# Design review: a helical minibinder against a phage head-tail joining protein

The starting design was a 68-residue minibinder that laid two helices against a phage head-tail joining protein from Lactobacillales. All structures and outcomes here were computed, with a prediction rather than an experiment deciding each verdict.

Target sequence: MKKVNPSRLIYRVKLGKMVDKLTPSGIYKPTFVPKFERWCSLFTLSFSQIVQTMGIEQNYSHSILIRTLQNGLGDCTHAEFKGQVYKIASYHPDADNSPKSFDLIVLKEIKKNG

Starting design: SNYLSAEEAQRIINRAMQKARQEYEEVKARSGLSPEELQERKERIVLRALLHAFKYIYELDEAMAAAQ

The predicted pose of the binder on its target:
């Protein structure tokens, strides 16, 4: 039944959480542990520019879209996208619950000291 | 091409953002919300508008691809 051209959903995102893991030096370090992966779309090339021009006072990095998750994000708190780990700032599931529905995930950079 | 161009998709997003700004200005003008509450409301309005715009773009792309 799928005739959808995957070129719009051409990026991969790994969804998961941060877990403190013991390093060889004896120090616990937060480590991203993926739970699952999805094809995603970059909604716009300039999402951060939209955030800025609309006057949103948050440092959001990306908005991505995935096919609607039947069970939501579960305990996922972070995502790896294009080799970088981000915090999931918000998750907006499609309320229509249609077969062509998408969930929106907003990502922000992980602050080093904050 | 049988798919929306990046430029056509951007025009749809721009119209959605213009409507989102208009909606926010109406809320700001009619409500006694605090600056923090107004910021939260602005985010919800913008993100909802973006989701709806993307769904529309995706549906148009699917319709154009199916017509091939």

Helix 2 supplied most of the interface. Its V46, L47, L50 and F54 lay against a largely hydrophobic surface that included target F43, F47, M54, I56, L65 and L104. Further along, K55 formed salt bridges with target D94 and D96, Y58 met target R67 and F102, and D61 paired with target R8. Helix 1 reached target I50, T53 and M54, while Y3, in the binder's N-terminal loop, rested on target N5.

## Step 1: L47G + D61N + A65E

In helix 2, L47 sat against target F47, H92, L104 and V106, D61 paired with target R8, and A65 had no lasting contact. The replacements were predicted to be beneficial, and the variant became the parent sequence.

The binder shifted, with G47 only grazing target H92 and L104. N61 hydrogen-bonded to target N5 and S7, while E65 bonded to target N5 and took over the salt bridge. Removing the leucine may have let the helix settle differently, although the new polar contacts could equally explain the gain.

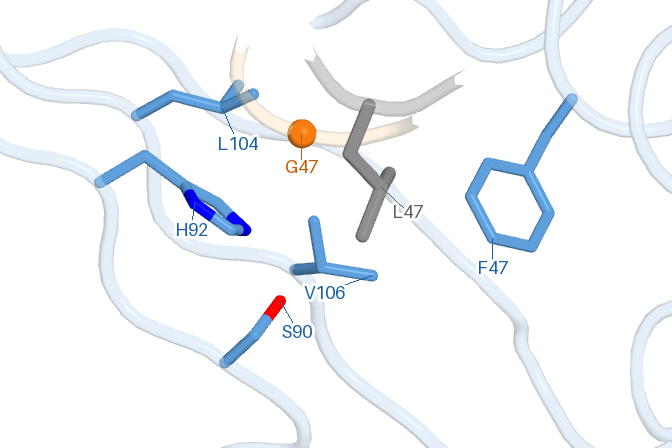
L47G beside target F47, H92, L104 and V106, with the old side chain gray, the new residue orange and target residues blue. Here and below, any dashes link polar atoms that lie close in one sampled model; only those that persist from model to model count as bonds in the text.

## Step 2: R48Y + H52E + E59F

Of these helix 2 residues, only R48 reached the target, brushing its H92. The variant outperformed the parent sequence in silico, and all three replacements were carried forward.

Y48 lay against target H92 and P93 and hydrogen-bonded to the proline's backbone. F59 met target K100 and F102, while E52 found no steady partner. The two rings probably helped by burying more surface, though neither was tested alone.

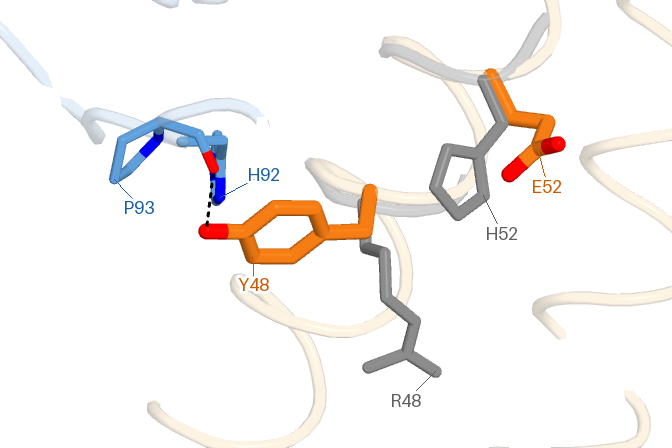
R48Y and H52E with target H92 and P93.

## Step 3: Y3L + Q10L + V46M

Loop residue Y3 lay along target V4, N5 and P6, Q10 in helix 1 skimmed target S46 and Q49, and V46 in helix 2 contacted target M54 and I56. This set was predicted to diminish binding sharply and was dropped.

L10 reached target L45 and M46 kept the valine's partners, but L3 came away from the target and E65 lost target N5. A loosened hold on the target's N-terminal loop was one plausible cause.

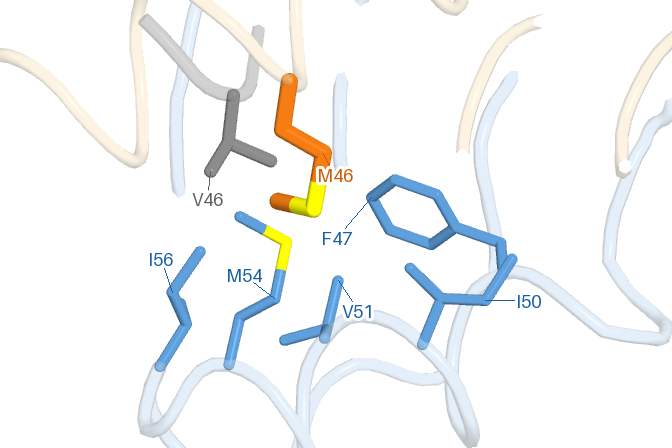
V46M among target F47, I50, V51, M54 and I56.

## Step 4: L60R

L60, in helix 2, made no consistent contact with the target. Arginine was predicted to be neutral, and the parent sequence stayed. R60 found no partner either, which probably explained the tolerance, although neighboring N61 lost its contact with target N5.

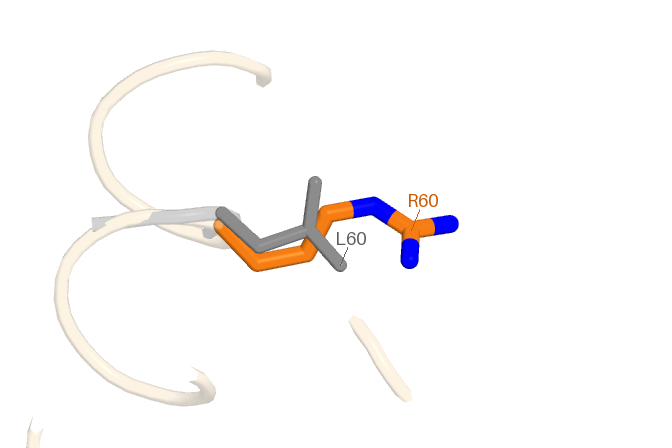
L60R, with no target residue near enough to draw.

## Step 5: E43K

E43, in helix 2, lightly touched target Y60 and H92. By the model, the lysine variant was more likely to bind, and it became the parent sequence.

K43 only skirted target E57, Y60, A89 and H92, so direct contacts did not explain the gain. A positive charge may have suited the vicinity of target E57 better than a negative one.

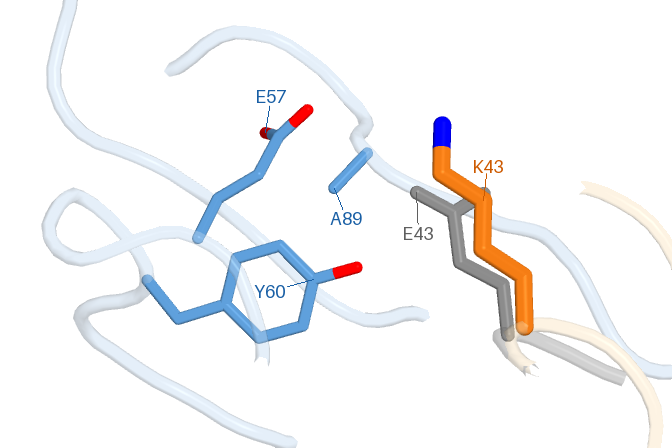
E43K near target E57, Y60 and A89.

## Step 6: F54H + N61T + E65Q

Along helix 2, F54 nestled against target F43, S63, L65 and L104, while N61 and E65 together engaged target N5, S7 and R8. The variant underperformed in silico and was set aside.

H54 kept the same neighbors and added a hydrogen bond to target S63, but T61 and Q65 made only glancing contacts. The lost hydrogen bonds and salt bridge, or a polar ring in a mostly hydrophobic site, could have been responsible.

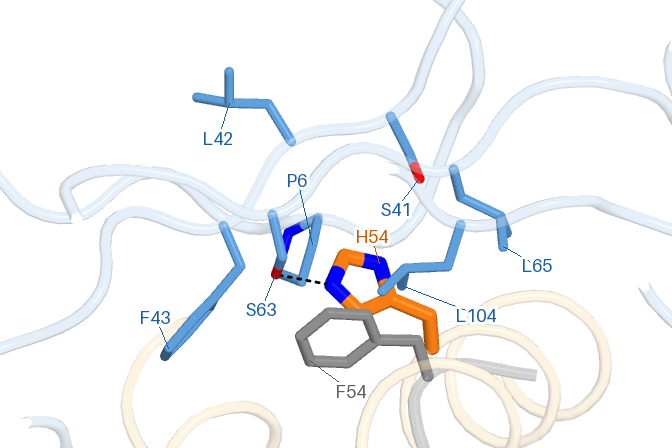
F54H with target F43, S63, L65 and L104.

## Step 7: E65Y

Near the end of helix 2, E65 hydrogen-bonded to target N5 and formed a salt bridge with target R8. Tyrosine was predicted to be deleterious and was not kept. Y65 held neither partner, suggesting that this site rewarded a carboxylate, whose charge an aromatic ring could not supply.

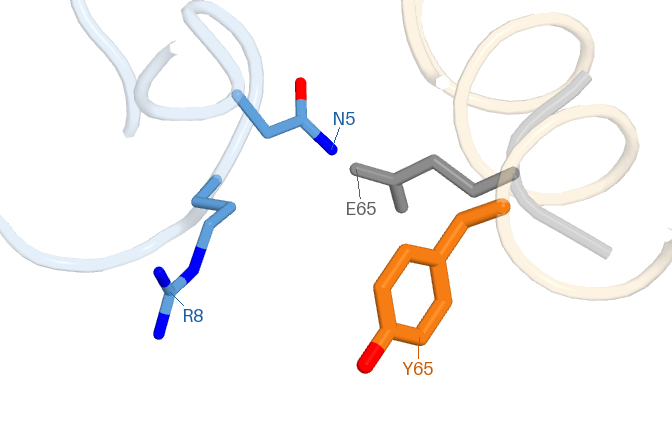
E65Y beside target N5 and R8.

## Step 8: I13A + A20L + Y58A

In helix 1, I13 contacted target L45 and A20 grazed target M54. In helix 2, Y58 lay on target S7, L9 and F102. The model made this variant far less likely to bind, and it was discarded.

No reliable binding arrangement emerged. Trimming two large interface residues probably removed useful packing, though crowding by L20 could not be excluded.

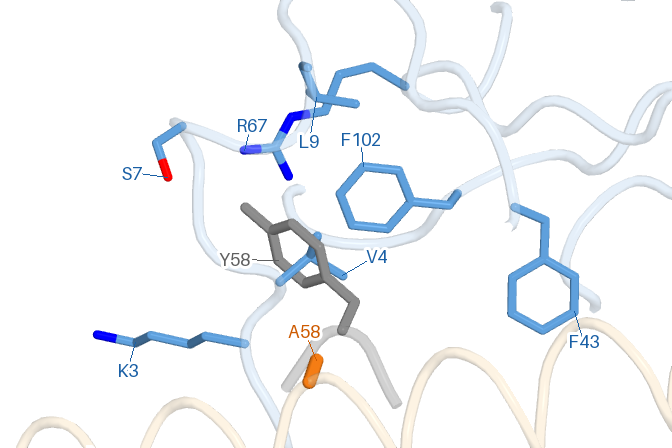
Y58A with target S7, L9, R67 and F102.

## Step 9: E25A + K43E + G47L

E25 in helix 1 had no steady partner. In helix 2, K43 lay near target E57 and Y60, and G47 near target H92 and L104. The combination underperformed badly in silico, leaving the parent sequence unchanged.

A25 stayed clear of the target, E43 hydrogen-bonded to target Y60, and L47 regained its original partners. However, Q10 lost its bond to target Q49, and Y48 and L51 lost packing against target P93 and D103, respectively. Leucine may have gained local contacts at the expense of the overall fit, and K43E also undid the favorable change of step 5.

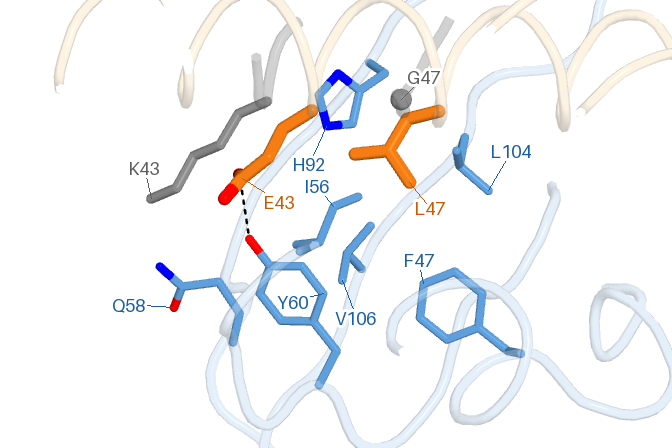
G47L and K43E among target F47, I56, Y60, H92 and L104.

## Step 10: Y3N

Loop residue Y3 stretched along target K3, V4, N5 and P6. Asparagine was predicted to diminish binding, so tyrosine stayed.

N3 made no lasting contact. Binder N61 and E65 also lost interactions with target N5, and Y58 left target L9. As step 3 had suggested, the broad ring seemed to help seat this end of the binder.

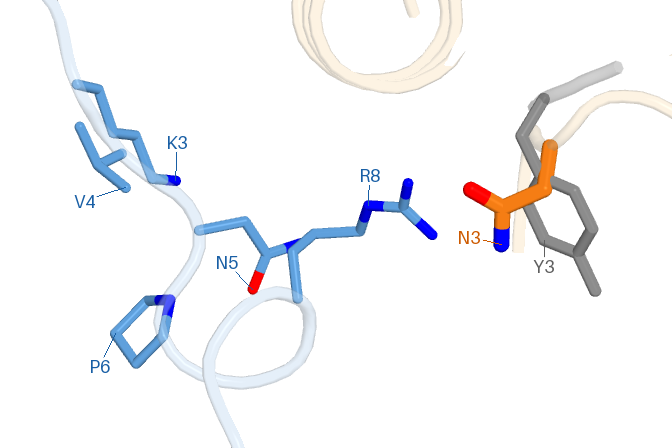
Y3N alongside target K3, V4, N5 and P6.

## Step 11: K43E + R44T + E65A

In helix 2, K43 lay near target E57, R44 brushed target H92, and E65 held target N5 and R8. Predicted to be deleterious, these replacements were not adopted.

E43 and T44 just reached target H92, and A65 had no stable contact. Steps 5 and 7 pointed to the charge reversal and the missing salt bridge as likely causes.

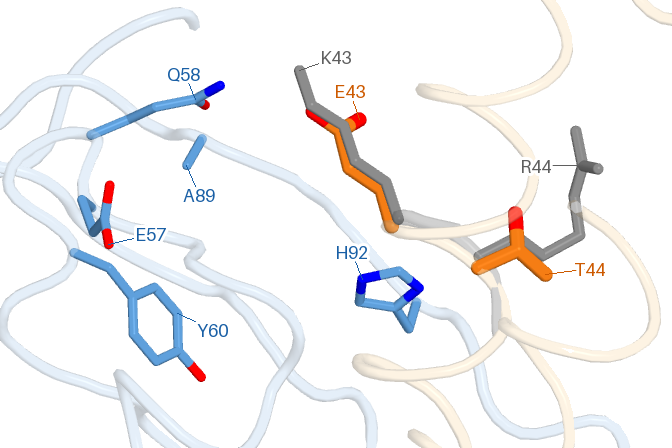
K43E and R44T near target E57, Y60 and H92.

## Step 12: Y48N + K55H + E62Q

In helix 2, Y48 lay against target H92 and P93, K55 paired with target D94 and D96, and E62 had no steady partner. The variant was far less likely to bind, by the model, and was dropped.

It could not be placed on the target with confidence. Losing the tyrosine ring may have contributed, as may swapping lysine for a shorter, mostly uncharged histidine beside two aspartates.

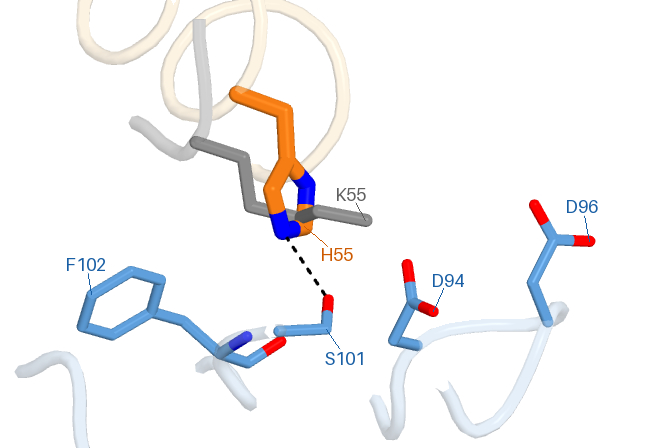
K55H with target D94, D96, S101 and F102.

## Step 13: A20V + G47L + E62P

A20 in helix 1 skimmed target M54. In helix 2, G47 grazed target H92 and L104, and E62 lacked a regular contact. The set was predicted to be strongly deleterious and was rejected.

The modelled complex was too uncertain to interpret. Leucine at position 47 was again a suspect, but proline could also have disrupted the helix between binder N61 and E65.

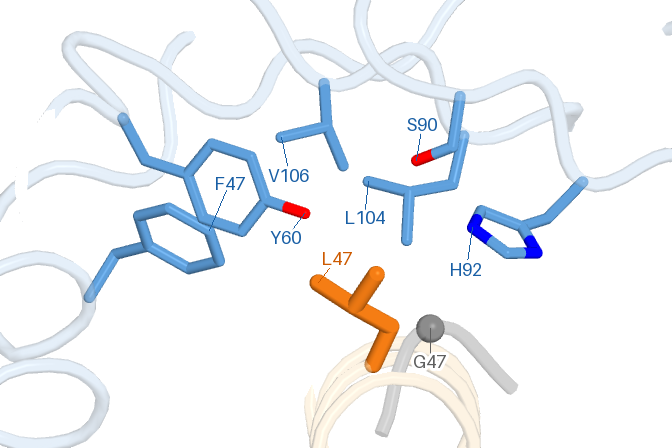
G47L facing target F47, H92, L104 and V106.

## Step 14: M17D + K43Q + F59Y

M17 in helix 1 rested on target T53. In helix 2, K43 lay near target E57, and F59 contacted target K100 and F102. In silico, the variant underperformed the parent sequence, which was retained.

D17 met target I50, Q43 brushed target I56 and H92, and Y59 kept its partners while adding a hydrogen bond to the backbone of target K100. An acid against a hydrophobic residue, or the lost charge at position 43, may have outweighed that bond.

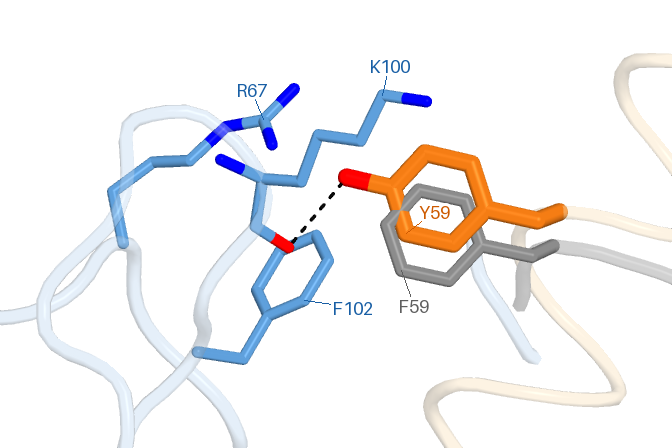
F59Y beside target R67, K100 and F102.

## Step 15: M17R + K43I + G47Y

M17 contacted target T53 from helix 1, while K43 and G47 in helix 2 made light contacts around target H92. These replacements were predicted to diminish binding greatly and were not carried forward.

The model settled on no trustworthy placement. A tyrosine crowding the space left by glycine would fit steps 9 and 13, but its effect was not isolated.

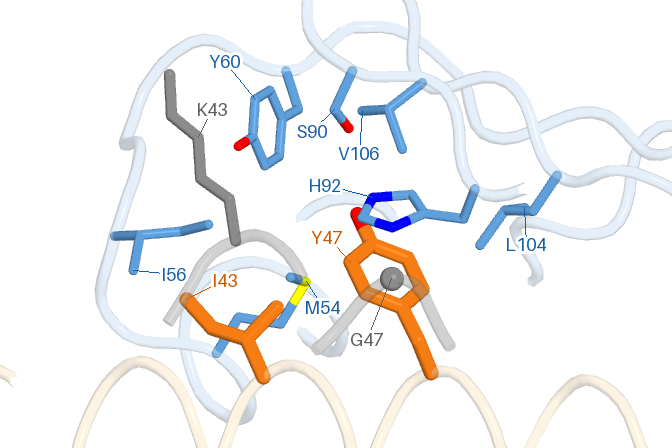
G47Y and K43I among target I56, Y60, H92 and L104.

## Step 16: Q10M + R44F + E62L

Q10 in helix 1 hydrogen-bonded to target Q49. In helix 2, R44 grazed target H92, and E62 had no steady contact. The variant underperformed by a wide margin in silico and was discarded.

Its position on the target was uncertain. Methionine would be unlikely to preserve the glutamine's hydrogen bond, but the parent's contacts did not explain so large a loss.

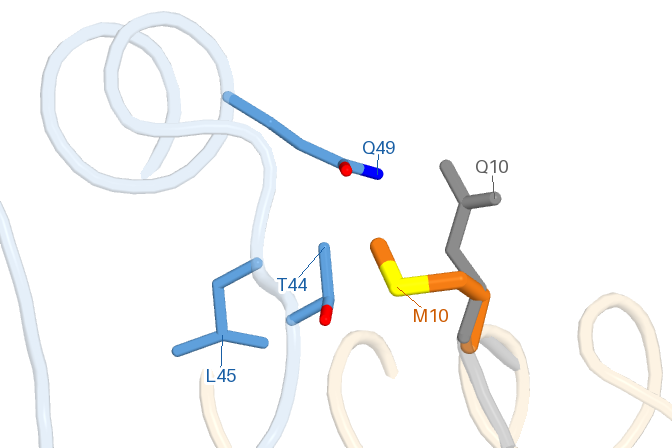
Q10M laid onto the parent's pose, with target T44, L45 and Q49.

## The final design and what the target favors

The best design came from step 5 and carried E43K + L47G + R48Y + H52E + E59F + D61N + A65E. It far outperformed the starting design in silico, and its interface was predicted with confidence.

Final design: SNYLSAEEAQRIINRAMQKARQEYEEVKARSGLSPEELQERKKRIVGYALLEAFKYIYFLNEAMEAAQ

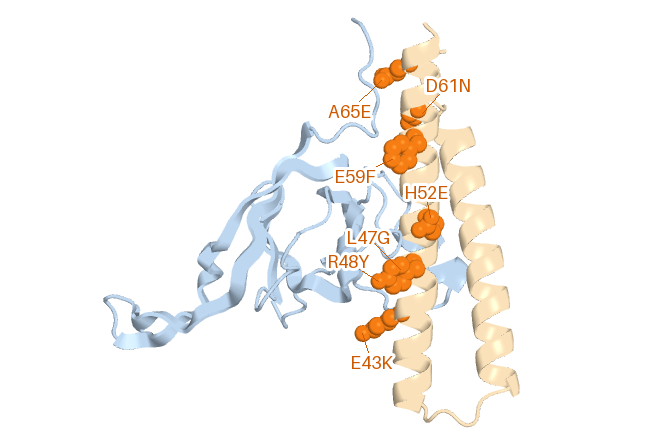
The whole final complex, with the target pale blue, the binder pale orange and side chains that differ from the start as orange spheres.

The predictions favored a hydrophobic and aromatic face on helix 2. Binder V46 covered target M54 and I56, while L51, F54 and I57 lay over the patch around target F43 and L104. The Y48 ring met target H92 and P93, and Y58 and F59 met target F102. Helix 1 added packing through I13, M17 and R21, and hydrogen bonds to target Q49 through Q10 and N14. None of these positions was tested singly.

The clearest preferences came from single replacements: tyrosine at binder position 3 along the target's N-terminal loop, lysine over glutamate at 43 near target E57, and glutamate at 65 opposite target N5 and R8. Combined replacements were also consistent with a preference for lysine at 55 beside target D94 and D96, asparagine at 61 for target N5 and S7, and glycine at 47.

The predictions argued against stripping the interface rings or removing the salt bridges. Bulk at binder position 47 accompanied a large predicted loss each time it was reintroduced, though always alongside other replacements.